What Makes a Nanobody Suit a Pectinesterase Inhibitor Domain: Worked Rounds

Target, the pectinesterase inhibitor domain-containing protein from Thalictrum thalictroides: MLESAANIQEQLNSCLDSYLMLVADGYHANEAFNKKDYTGMLVNGQAISAGATKCEDVFKASPSPSYLTDRNLKMAILGQMIATMSTKFN
Starting design, a nanobody: QVQLVESGGGLVQAGASLRLSCAASGSTFNNDHDRVGWYRQAPGKQRELVAAIINFRDTINYADSVKGRFTISRDRAKNMVYLQMNSLKPEDTAVYYCNFIERTGPYYTDSWGQGTQVTVSS

Backbone model:
């Protein structure tokens, strides 16, 4: 039980690290949009979706907290929406 | 080609300090999407995150087990990353790995060093 709690904590810390990197992706997607750099917007949107999926995959072999699964899904959709919008402005 | 070389490991008594260094080459890792950090792996356990610096806004993340005792830092000019480990415990005994992440397009790529052994005796 203590070993399992420590493993979950380490997985959550790794996933938090991934989410902190997504902050840069979101910031630069917005900057790319403001500069009409729609390729940059696309790339950053795809990176957000990939990062959220990578975080969800960390919990694939164990019971994952339902809280993180919902957030990962929402973030992956957000990244996909950003990427899709970039193609509409070309 | 990215290369990472760790140094500074050793055998110390509980309560002692050590400073690990990681020399990087082949990339500067100066992009906002880049990340540098340290992982560790004890015998029979999975590799775990110890500390990371995310270049965007210089955001630092520590594992709960090392907060207040370990400090990650970097010297961008020398392309070096450091881990200052204070108040070492036997539980900190592990191989410590330097890990750098860079983004190409939408994809993140990990680079790993060979590892340096830290052994903390009681």
């Amino acid at each position: 039980m203590l070993e399992s709690a420590a493993n979950i904590q380490e997985q959550l810390n790794s996933c938090l690290d991934s989410y902190l990197m997504l902050v840069a992706d979101g910031y630069h997607a917005n900057e790319a949009f403001n500069k009409k750099d729609y390729t940059g917007m696309l790339v950053n949107g795809q990176a957000i979706s990939a990062g959220a999926t990578k975080c969800e995959d960390v919990f694939k072999a164990s019971p994952s907290p339902s809280y993180l699964t919902d957030r990962n899904l929402k973030m992956a959709i957000l990244g996909q929406m950003i990427a899709t919008m970039s193609t509409k402005f070309n | 080609q990215v290369q990472l070389v760790e140094s500074g490991g050793g055998l110390v008594q509980a309560g002692a300090s050590l400073r690990l260094s990681c020399a990087a080459s082949g990339s500067t890792f100066n992009n906002d999407h880049d990340r540098v950090g340290w992982y560790r792996q004890a015998p029979g356990k999975q590799r775990e995150l110890v500390a990371a610096i995310i270049n965007f806004r210089d955001t630092i993340n520590y594992a709960d087990s090392v907060k207040g005792r370990f400090t990650i830092s970097r010297d961008r000019a020398k392309n070096m990353v450091y881990l200052q480990m204070n108040s070492l415990k036997p539980e900190d005994t592990a191989v410590y790995y330097c890990n750098f992440i860079e983004r190409t397009g939408p994809y993140y790529t990990d680079s790993w060093g060979q590892g340096t052994q830290v052994t903390v005796s009681s």

Numbering runs sequentially along each chain as shown, not by an antibody scheme. Structures and outcomes alike come from computation: they are plausible estimates by a predictive model, and nothing here has been measured.

The site is a helical surface of the target. It mixes acidic residues (Glu10, Asp17, Asp25), a nonpolar stretch (Leu20, Met21, Val23, Ala24), and a second patch around Val43, Asn44, Ala47 and Lys54. In the starting design, CDR1 places Asp32 at target His28, His33 at Asp25 and Arg35 at Asp17. CDR2 lays Ile54, Phe56, Thr59 and Asn61 along the nonpolar stretch. CDR3 brings Ile101 and Tyr108 to Met21, Arg103 to Asp25 and Asn44, Pro106 to Val43 and Ala47, and Asp110 to Lys54.

Each round edits the best design so far.

1. What happens if two polar CDR residues shrink to serine, Asp32Ser in CDR1 and Tyr108Ser in CDR3?
Prediction: the pair ranks far worse, and the starting design stays the best design so far. Asp32 had hydrogen-bonded to target His28, while Tyr108 had packed on Met21 and hydrogen-bonded to Asp25. The variant has no reliable modelled pose, so its new contacts cannot be read. Serine is probably too small to replace the tyrosine's contacts, but the edits are not separated.

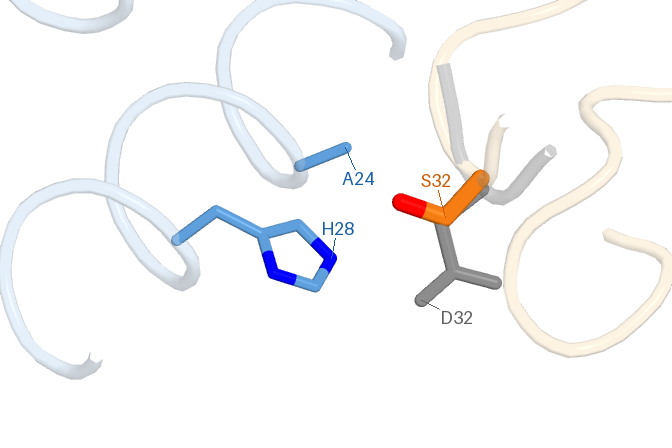
Close-up of Asp32Ser laid onto the earlier design's pose, with target Ala24 and His28; the old side chain is gray, the new one orange and the target's residues blue. Only one of the repeated predictions is pictured each time, with dashes for its possible hydrogen bonds; a bond that most other predictions lack is treated as absent in the text.

2. How does Arg35Lys/Ile54Tyr, one edit in CDR1 and one in CDR2, compare?
Prediction: binding is expected to be far stronger, and this becomes the best design so far. Lys35 keeps the salt bridge with target Asp17 and the packing on Met21. Tyr54 keeps Ile54's packing on Leu20 and Met21, and adds packing and a hydrogen bond to Asp17. Contacts from Glu48, Thr59 and Asp110 disappear, including Asp110's salt bridge with Lys54. The larger aromatic side chain may explain some of the gain, though the edits came together.

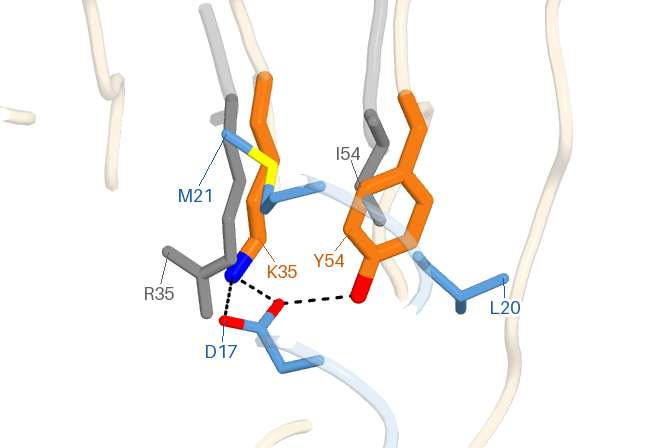
Close-up of Ile54Tyr and Arg35Lys with target Asp17, Leu20 and Met21.

3. What if the new CDR2 tyrosine turns acidic and a CDR3 arginine becomes lysine, Tyr54Glu/Arg103Lys?
Prediction: this ranks far worse and is not carried forward. Tyr54 had met Asp17, Leu20 and Met21; Arg103 had a salt bridge with Asp25, a hydrogen bond to Asn44 and packing on Ala47. No dependable pose shows what replaces them. A negative Glu54 would probably be repelled by target Asp17. Lys103 keeps its positive charge, but its share of the loss is unknown.

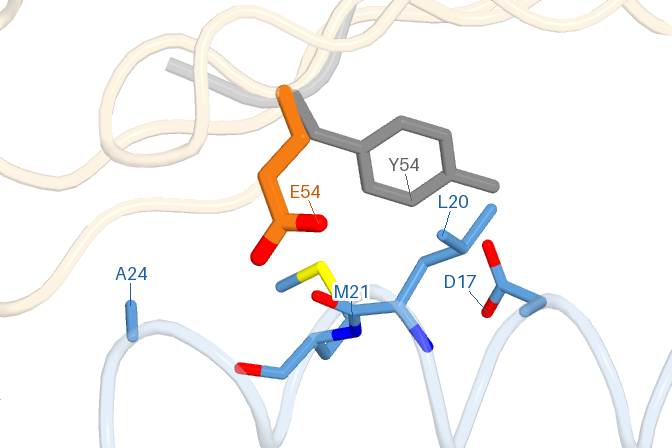
Close-up of Tyr54Glu laid onto the earlier design's pose, with target Asp17, Leu20, Met21 and Ala24.

4. Does Tyr54Phe, which removes only a hydroxyl in CDR2, work alongside Pro106Lys in CDR3?
Prediction: the double edit is predicted to bind much more weakly, so the best design so far is unchanged. Tyr54 had a hydrogen bond to Asp17 that phenylalanine cannot make, and Pro106 had packed on target Val43, Gln46 and Ala47. The model settles on no clear pose. One possible reason is that lysine brings charge to a partly nonpolar patch, but this round cannot assign the loss.

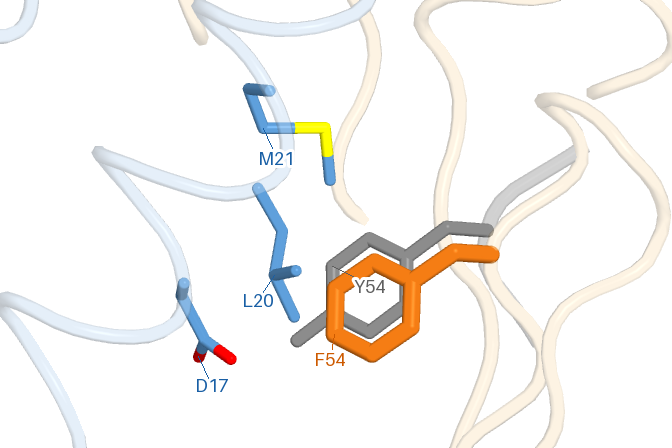
Close-up of Tyr54Phe with target Asp17, Leu20 and Met21.

5. What does adding a hydroxyl in CDR2 and a positive charge in CDR3 do, as Phe56Tyr/Ile101Lys?
Prediction: the variant ranks better and becomes the best design so far. Tyr56 packs on the same Val23, Ala24 and Tyr27 as Phe56 did. Lys101 keeps Ile101's packing on Met21 and gains a salt bridge with Asp17, despite sitting near the like-charged target Lys54. That new charge pairing is the likelier source of the gain, though the edits were not tried apart.

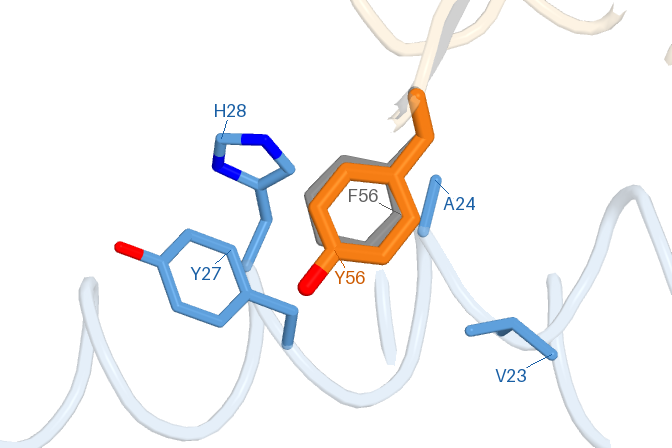
Close-up of Phe56Tyr with target Val23, Ala24, Tyr27 and His28.

6. Can neighboring CDR3 tyrosines be exchanged for other aromatics, Tyr107Trp/Tyr108Phe?
Prediction: binding is modelled as far weaker, and the edits are dropped. Tyr107 had no steady target contact, and Trp107 now packs on Ala50. Tyr108 had hydrogen-bonded to Asp25 and to the backbone of Met21; Phe108 only packs on Met21. Lys101 also loses its salt bridge with Asp17. The missing hydroxyl at 108 may matter, but the bulkier Trp107 is a second suspect.

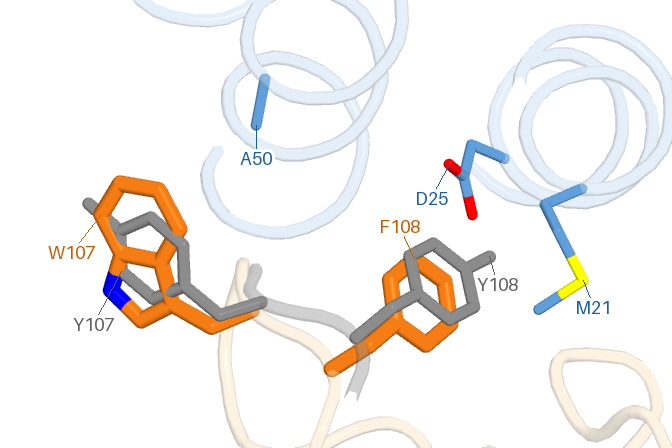
Close-up of Tyr108Phe and Tyr107Trp with target Met21, Asp25 and Ala50.

7. What if CDR2 loses an aromatic ring and CDR3 a charge, through Tyr56Leu/Lys101Asn?
Prediction: it ranks far worse, leaving the best design so far in place. Leu56 still packs on Val23, Ala24 and Tyr27. Asn101 has no salt bridge with Asp17 and only grazes Met21. Losing the positive charge at 101 is the clearer explanation, although the leucine cannot be cleared.

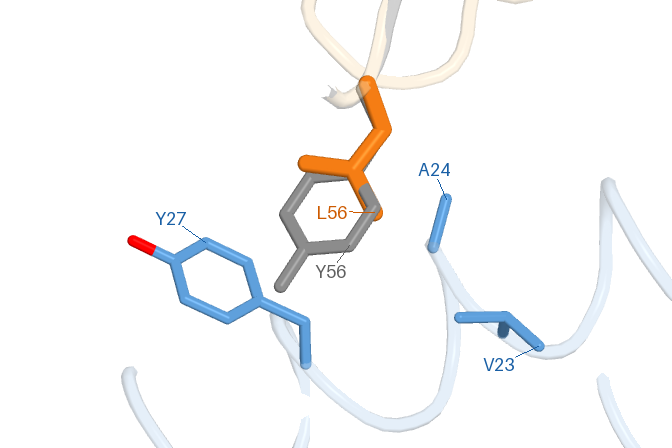
Close-up of Tyr56Leu with target Val23, Ala24 and Tyr27.

8. Would nonpolar side chains serve at two polar positions, Lys35Leu in CDR1 and Tyr108Met in CDR3?
Prediction: the variant is expected to bind far more weakly and is set aside. Lys35 had paired with Asp17, and Tyr108 had hydrogen-bonded to Asp25. Neither leucine nor methionine can supply those polar interactions, which probably explains the drop. With no trustworthy pose, the two effects stay tangled.

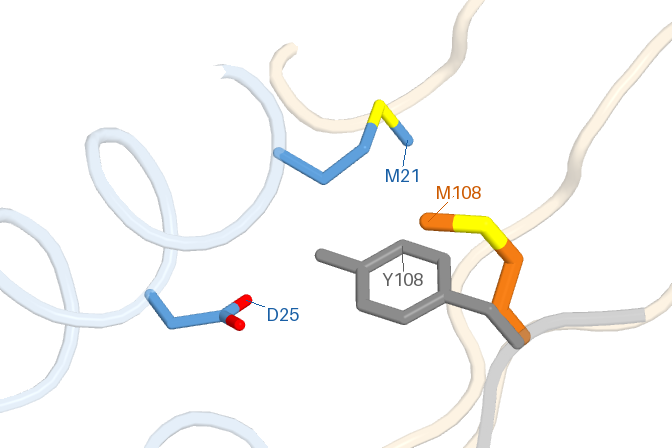
Close-up of Tyr108Met laid onto the earlier design's pose, with target Met21 and Asp25.

9. How do Asp34Gln in CDR1 and Asn61Ile in CDR2 fare, both at positions with only marginal contact?
Prediction: the design ranks better and becomes the best design so far. Gln34 still only grazes Met21, as Asp34 did. Asn61 had touched Leu16 and Leu20 lightly; Ile61 packs properly on Leu20. In the framework, the backbone of Leu49 gains a hydrogen bond to target Glu10. A nonpolar side chain beside a leucine is a sensible source of improvement, but Asp34Gln may contribute too.

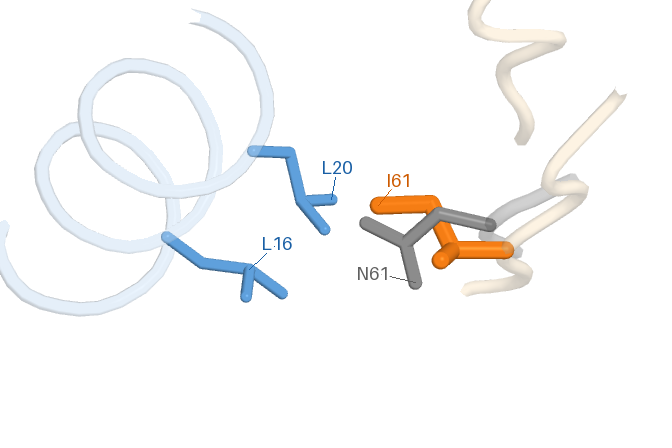
Close-up of Asn61Ile with target Leu16 and Leu20.

10. What if Lys35 becomes nonpolar while Tyr54 loses its hydroxyl, Lys35Ile/Tyr54Phe?
Prediction: predicted binding is far weaker, and neither edit is kept. Lys35 had a salt bridge with Asp17 and packed on Met21; Tyr54 had a hydrogen bond to the same aspartate. The pose is too uncertain to show new contacts. Isoleucine cannot replace the lysine's charge, a likely but unisolated cause.

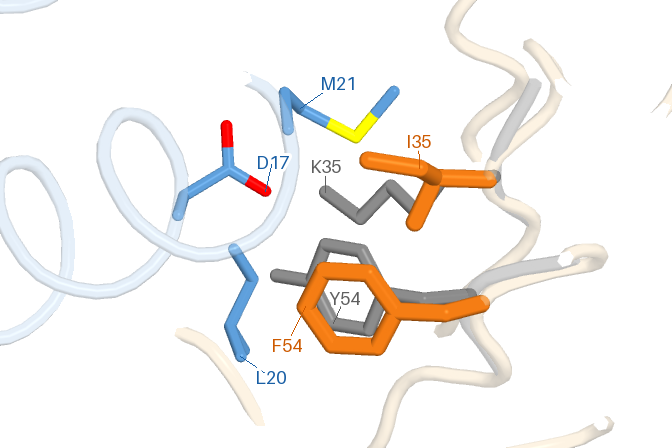
Close-up of Tyr54Phe and Lys35Ile laid onto the earlier design's pose, with target Asp17, Leu20 and Met21.

11. Do the two CDR2 tyrosines need their hydroxyls, or will Tyr54Phe/Tyr56Phe do?
Prediction: the variant ranks about the same, so the best design so far stays. Phe54 loses the hydrogen bond to Asp17 but still packs on Asp17, Leu20 and Met21. Phe56 keeps Val23, Ala24 and Tyr27, and Ile61 gains packing on Leu16. The aromatic rings seem to matter more here than the hydroxyls. That makes Tyr54Phe a less likely culprit in rounds 4 and 10.

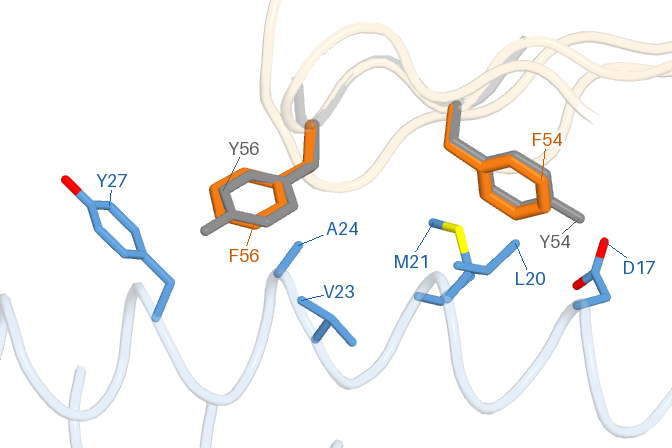
Close-up of Tyr54Phe and Tyr56Phe with target Asp17, Leu20, Met21, Val23, Ala24 and Tyr27.

12. What if the hydroxyls go from CDR2 position 56 and CDR3 position 108 instead, Tyr56Phe/Tyr108Phe?
Prediction: this pair ranks far worse and is not adopted. Phe56 keeps its packing, as in round 11. Phe108 packs on Asp17, Ser18 and Met21 but loses the hydrogen bond to Asp25, and nearby His33 and Asp32 lose packing on the target. Since Tyr56Phe was tolerated before, suspicion falls on the lost hydroxyl at 108.

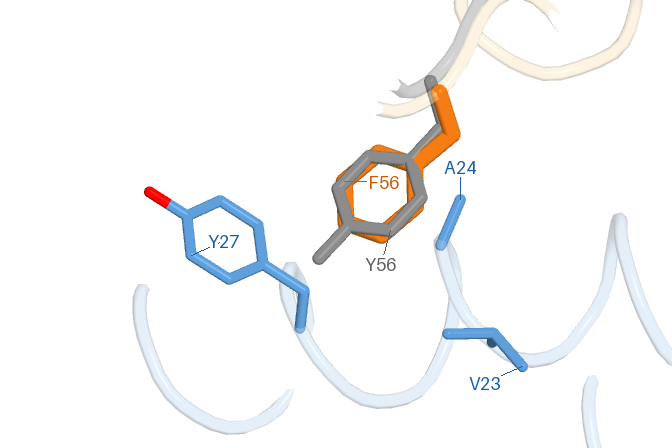
Close-up of Tyr56Phe with target Val23, Ala24 and Tyr27.

13. Can two residues that meet Asp25 be cut down, His33Ala in CDR1 and Tyr108Val in CDR3?
Prediction: the variant is predicted to bind far more weakly, and the best design so far holds. His33 and Tyr108 had each hydrogen-bonded to Asp25; His33 also packed on Ala24 and His28, and Tyr108 on Met21. Alanine and valine side chains cannot hydrogen-bond, a plausible reason for the loss, though no clear pose confirms it.

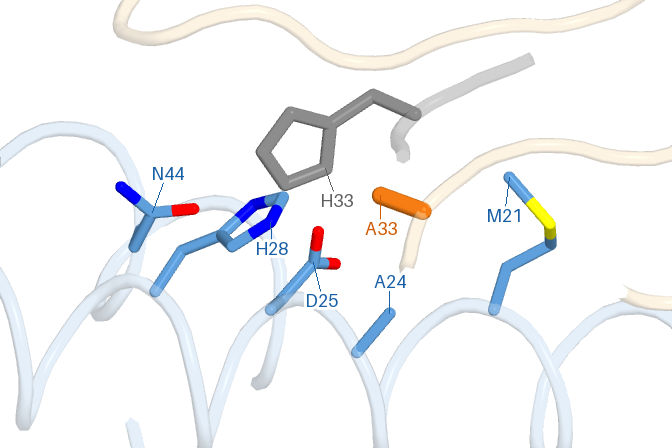
Close-up of His33Ala with target Met21, Ala24, Asp25, His28 and Asn44.

14. What happens with a charge in CDR2 and a branched residue in CDR3, Tyr56Lys/Gly105Ile?
Prediction: it ranks far worse and goes no further. Tyr56 had packed on Val23, Ala24 and Tyr27, while Gly105 had only brushed Val43. Lysine offers no aromatic ring, and isoleucine is much bulkier than glycine; either could hurt. The model commits to no pose that would tell them apart.

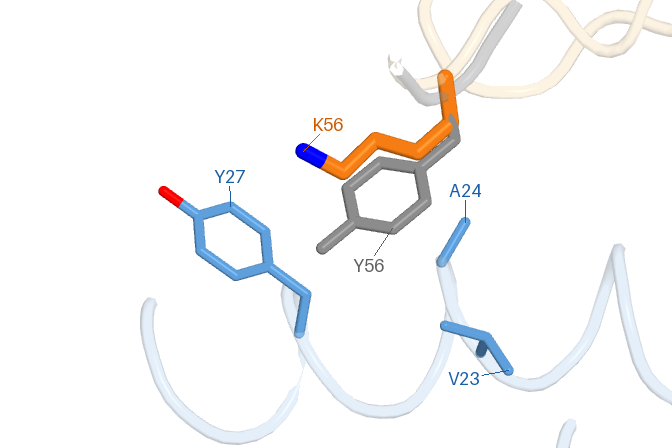
Close-up of Tyr56Lys laid onto the earlier design's pose, with target Val23, Ala24 and Tyr27.

15. How does CDR3 cope with Arg103Gly/Tyr108His?
Prediction: binding is expected to be far weaker, so both edits are discarded. Arg103 had bridged to Asp25, hydrogen-bonded to Asn44 and packed on Ala47; Tyr108 had also met Asp25. Glycine has no side chain to do any of this, probably a large part of the loss. The contribution of His108 cannot be read without a settled pose.

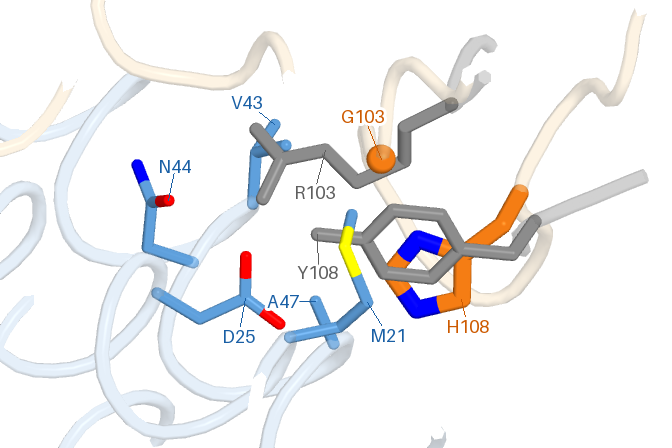
Close-up of Arg103Gly and Tyr108His with target Met21, Asp25, Val43, Asn44 and Ala47.

16. Would a branched residue in CDR2 and a larger aromatic in CDR3 fit, as Tyr56Ile/Tyr108Trp?
Prediction: the pair ranks far worse, and the best design so far is kept. Ile56 packs on Leu20, Ala24 and Tyr27 but gives up Val23. Trp108 packs on Asp17, Met21 and Lys54 without the hydrogen bond to Asp25, and His33 loses packing on Asp25 and His28. Tryptophan's extra size may disturb the site; more ring contact does not rescue the prediction.

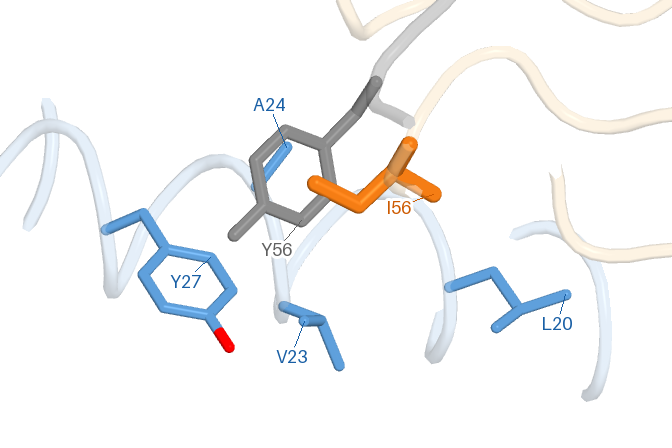
Close-up of Tyr56Ile with target Leu20, Val23, Ala24 and Tyr27.

17. What if leucine returns at 56 in CDR2, with a bulkier CDR3 residue, as Tyr56Leu/Gly105Val?
Prediction: predicted binding is far weaker, and the variant is not carried forward. Leu56 holds Val23 and Ala24 but not Tyr27. Val105 gains packing on Val43, yet Arg103 and Pro106 both lose Ala47, and Pro106 loses Val43 too. Bulk at 105 may cost its neighbors more than it earns, with Leu56 as a possible partner in the loss.

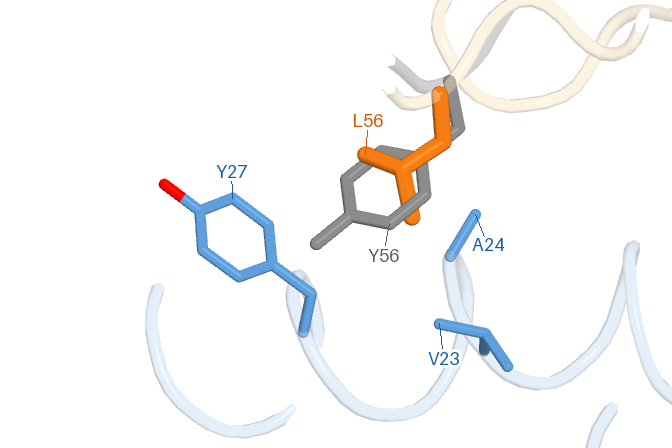
Close-up of Tyr56Leu with target Val23, Ala24 and Tyr27.

18. Can the positive charge move from CDR3 to CDR1, through His33Arg/Arg103Gln?
Prediction: the swap ranks far worse and changes nothing in the best design so far. Arg33 packs only on His28, losing His33's contacts with Ala24 and Asp25. Gln103 hydrogen-bonds to Asp25 but loses the salt bridge, Asn44 and Ala47. Neutral glutamine is probably a weaker partner for the aspartate, though Arg33 may also do harm.

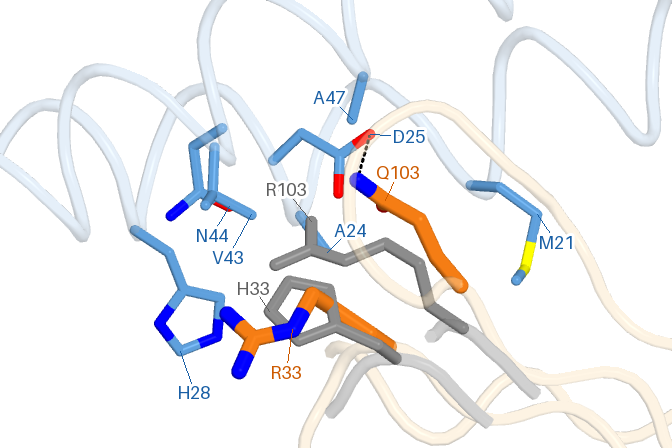
Close-up of His33Arg and Arg103Gln with target Met21, Ala24, Asp25, His28, Val43, Asn44 and Ala47.

19. What of an acid in CDR2 and an aromatic in CDR3, Tyr54Asp/Arg103Tyr?
Prediction: the variant is modelled as binding far more weakly, and it is rejected. Tyr54 had met Asp17, Leu20 and Met21; Arg103 had met Asp25, Asn44 and Ala47. As with Glu54 in round 3, a negative Asp54 would likely be repelled by Asp17, while Tyr103 lacks arginine's charge. No firm pose separates the two.

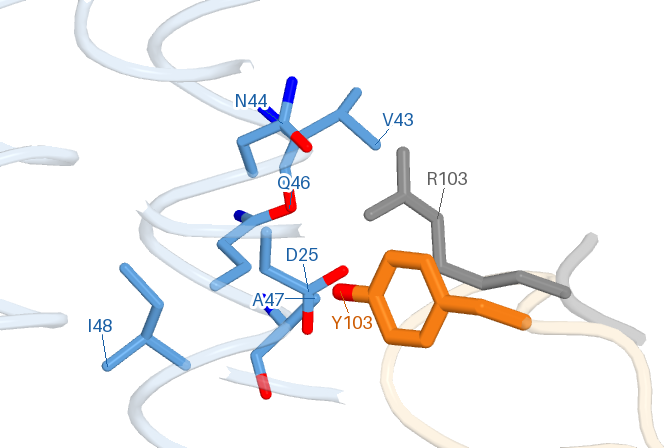
Close-up of Arg103Tyr laid onto the earlier design's pose, with target Asp25, Val43, Asn44, Gln46, Ala47 and Ile48.

The overall best is the design from round 9. It differs from the start by Asp34Gln, Arg35Lys, Ile54Tyr, Phe56Tyr, Asn61Ile and Ile101Lys, and it ranks far better than the start.

Final design: QVQLVESGGGLVQAGASLRLSCAASGSTFNNDHQKVGWYRQAPGKQRELVAAIYNYRDTIIYADSVKGRFTISRDRAKNMVYLQMNSLKPEDTAVYYCNFKERTGPYYTDSWGQGTQVTVSS

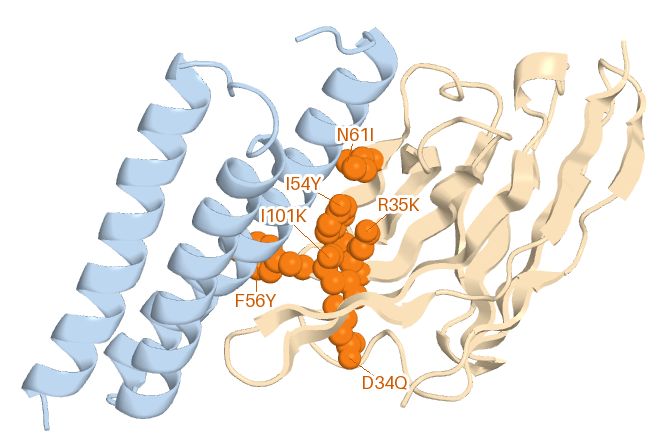
The whole final complex, target pale blue and binder pale orange, with the side chains that differ from the start as orange spheres.

What this target wants from a binder

The predictions favor positive charge facing the target's acids. Binder Lys35 and Lys101 pair with Asp17, and Arg103 with Asp25. Neutral replacements at these positions all fall in far worse variants, as does Arg103Lys, though always with a second edit.

They favor aromatic rings at 54 and 56, over Leu20, Met21, Val23, Ala24 and Tyr27. Phenylalanine does about as well as tyrosine when both change together. Acids at 54, and leucine, isoleucine or lysine at 56, appear only in losing pairs. Nearby, nonpolar Ile61 suits Leu20.

Tyr108 looks hard to replace: serine, phenylalanine, methionine, valine, histidine and tryptophan all accompany large losses. Its ring on Met21 and its hydroxyl near Asp25 both seem useful. His33, also at Asp25, is best left alone on present evidence, as are Asp32 at His28 and Pro106 at Val43 and Ala47.

What to avoid, with the doubt that paired edits leave, is negative charge near Asp17, loss of positive charge near Asp17 or Asp25, and added bulk at Gly105.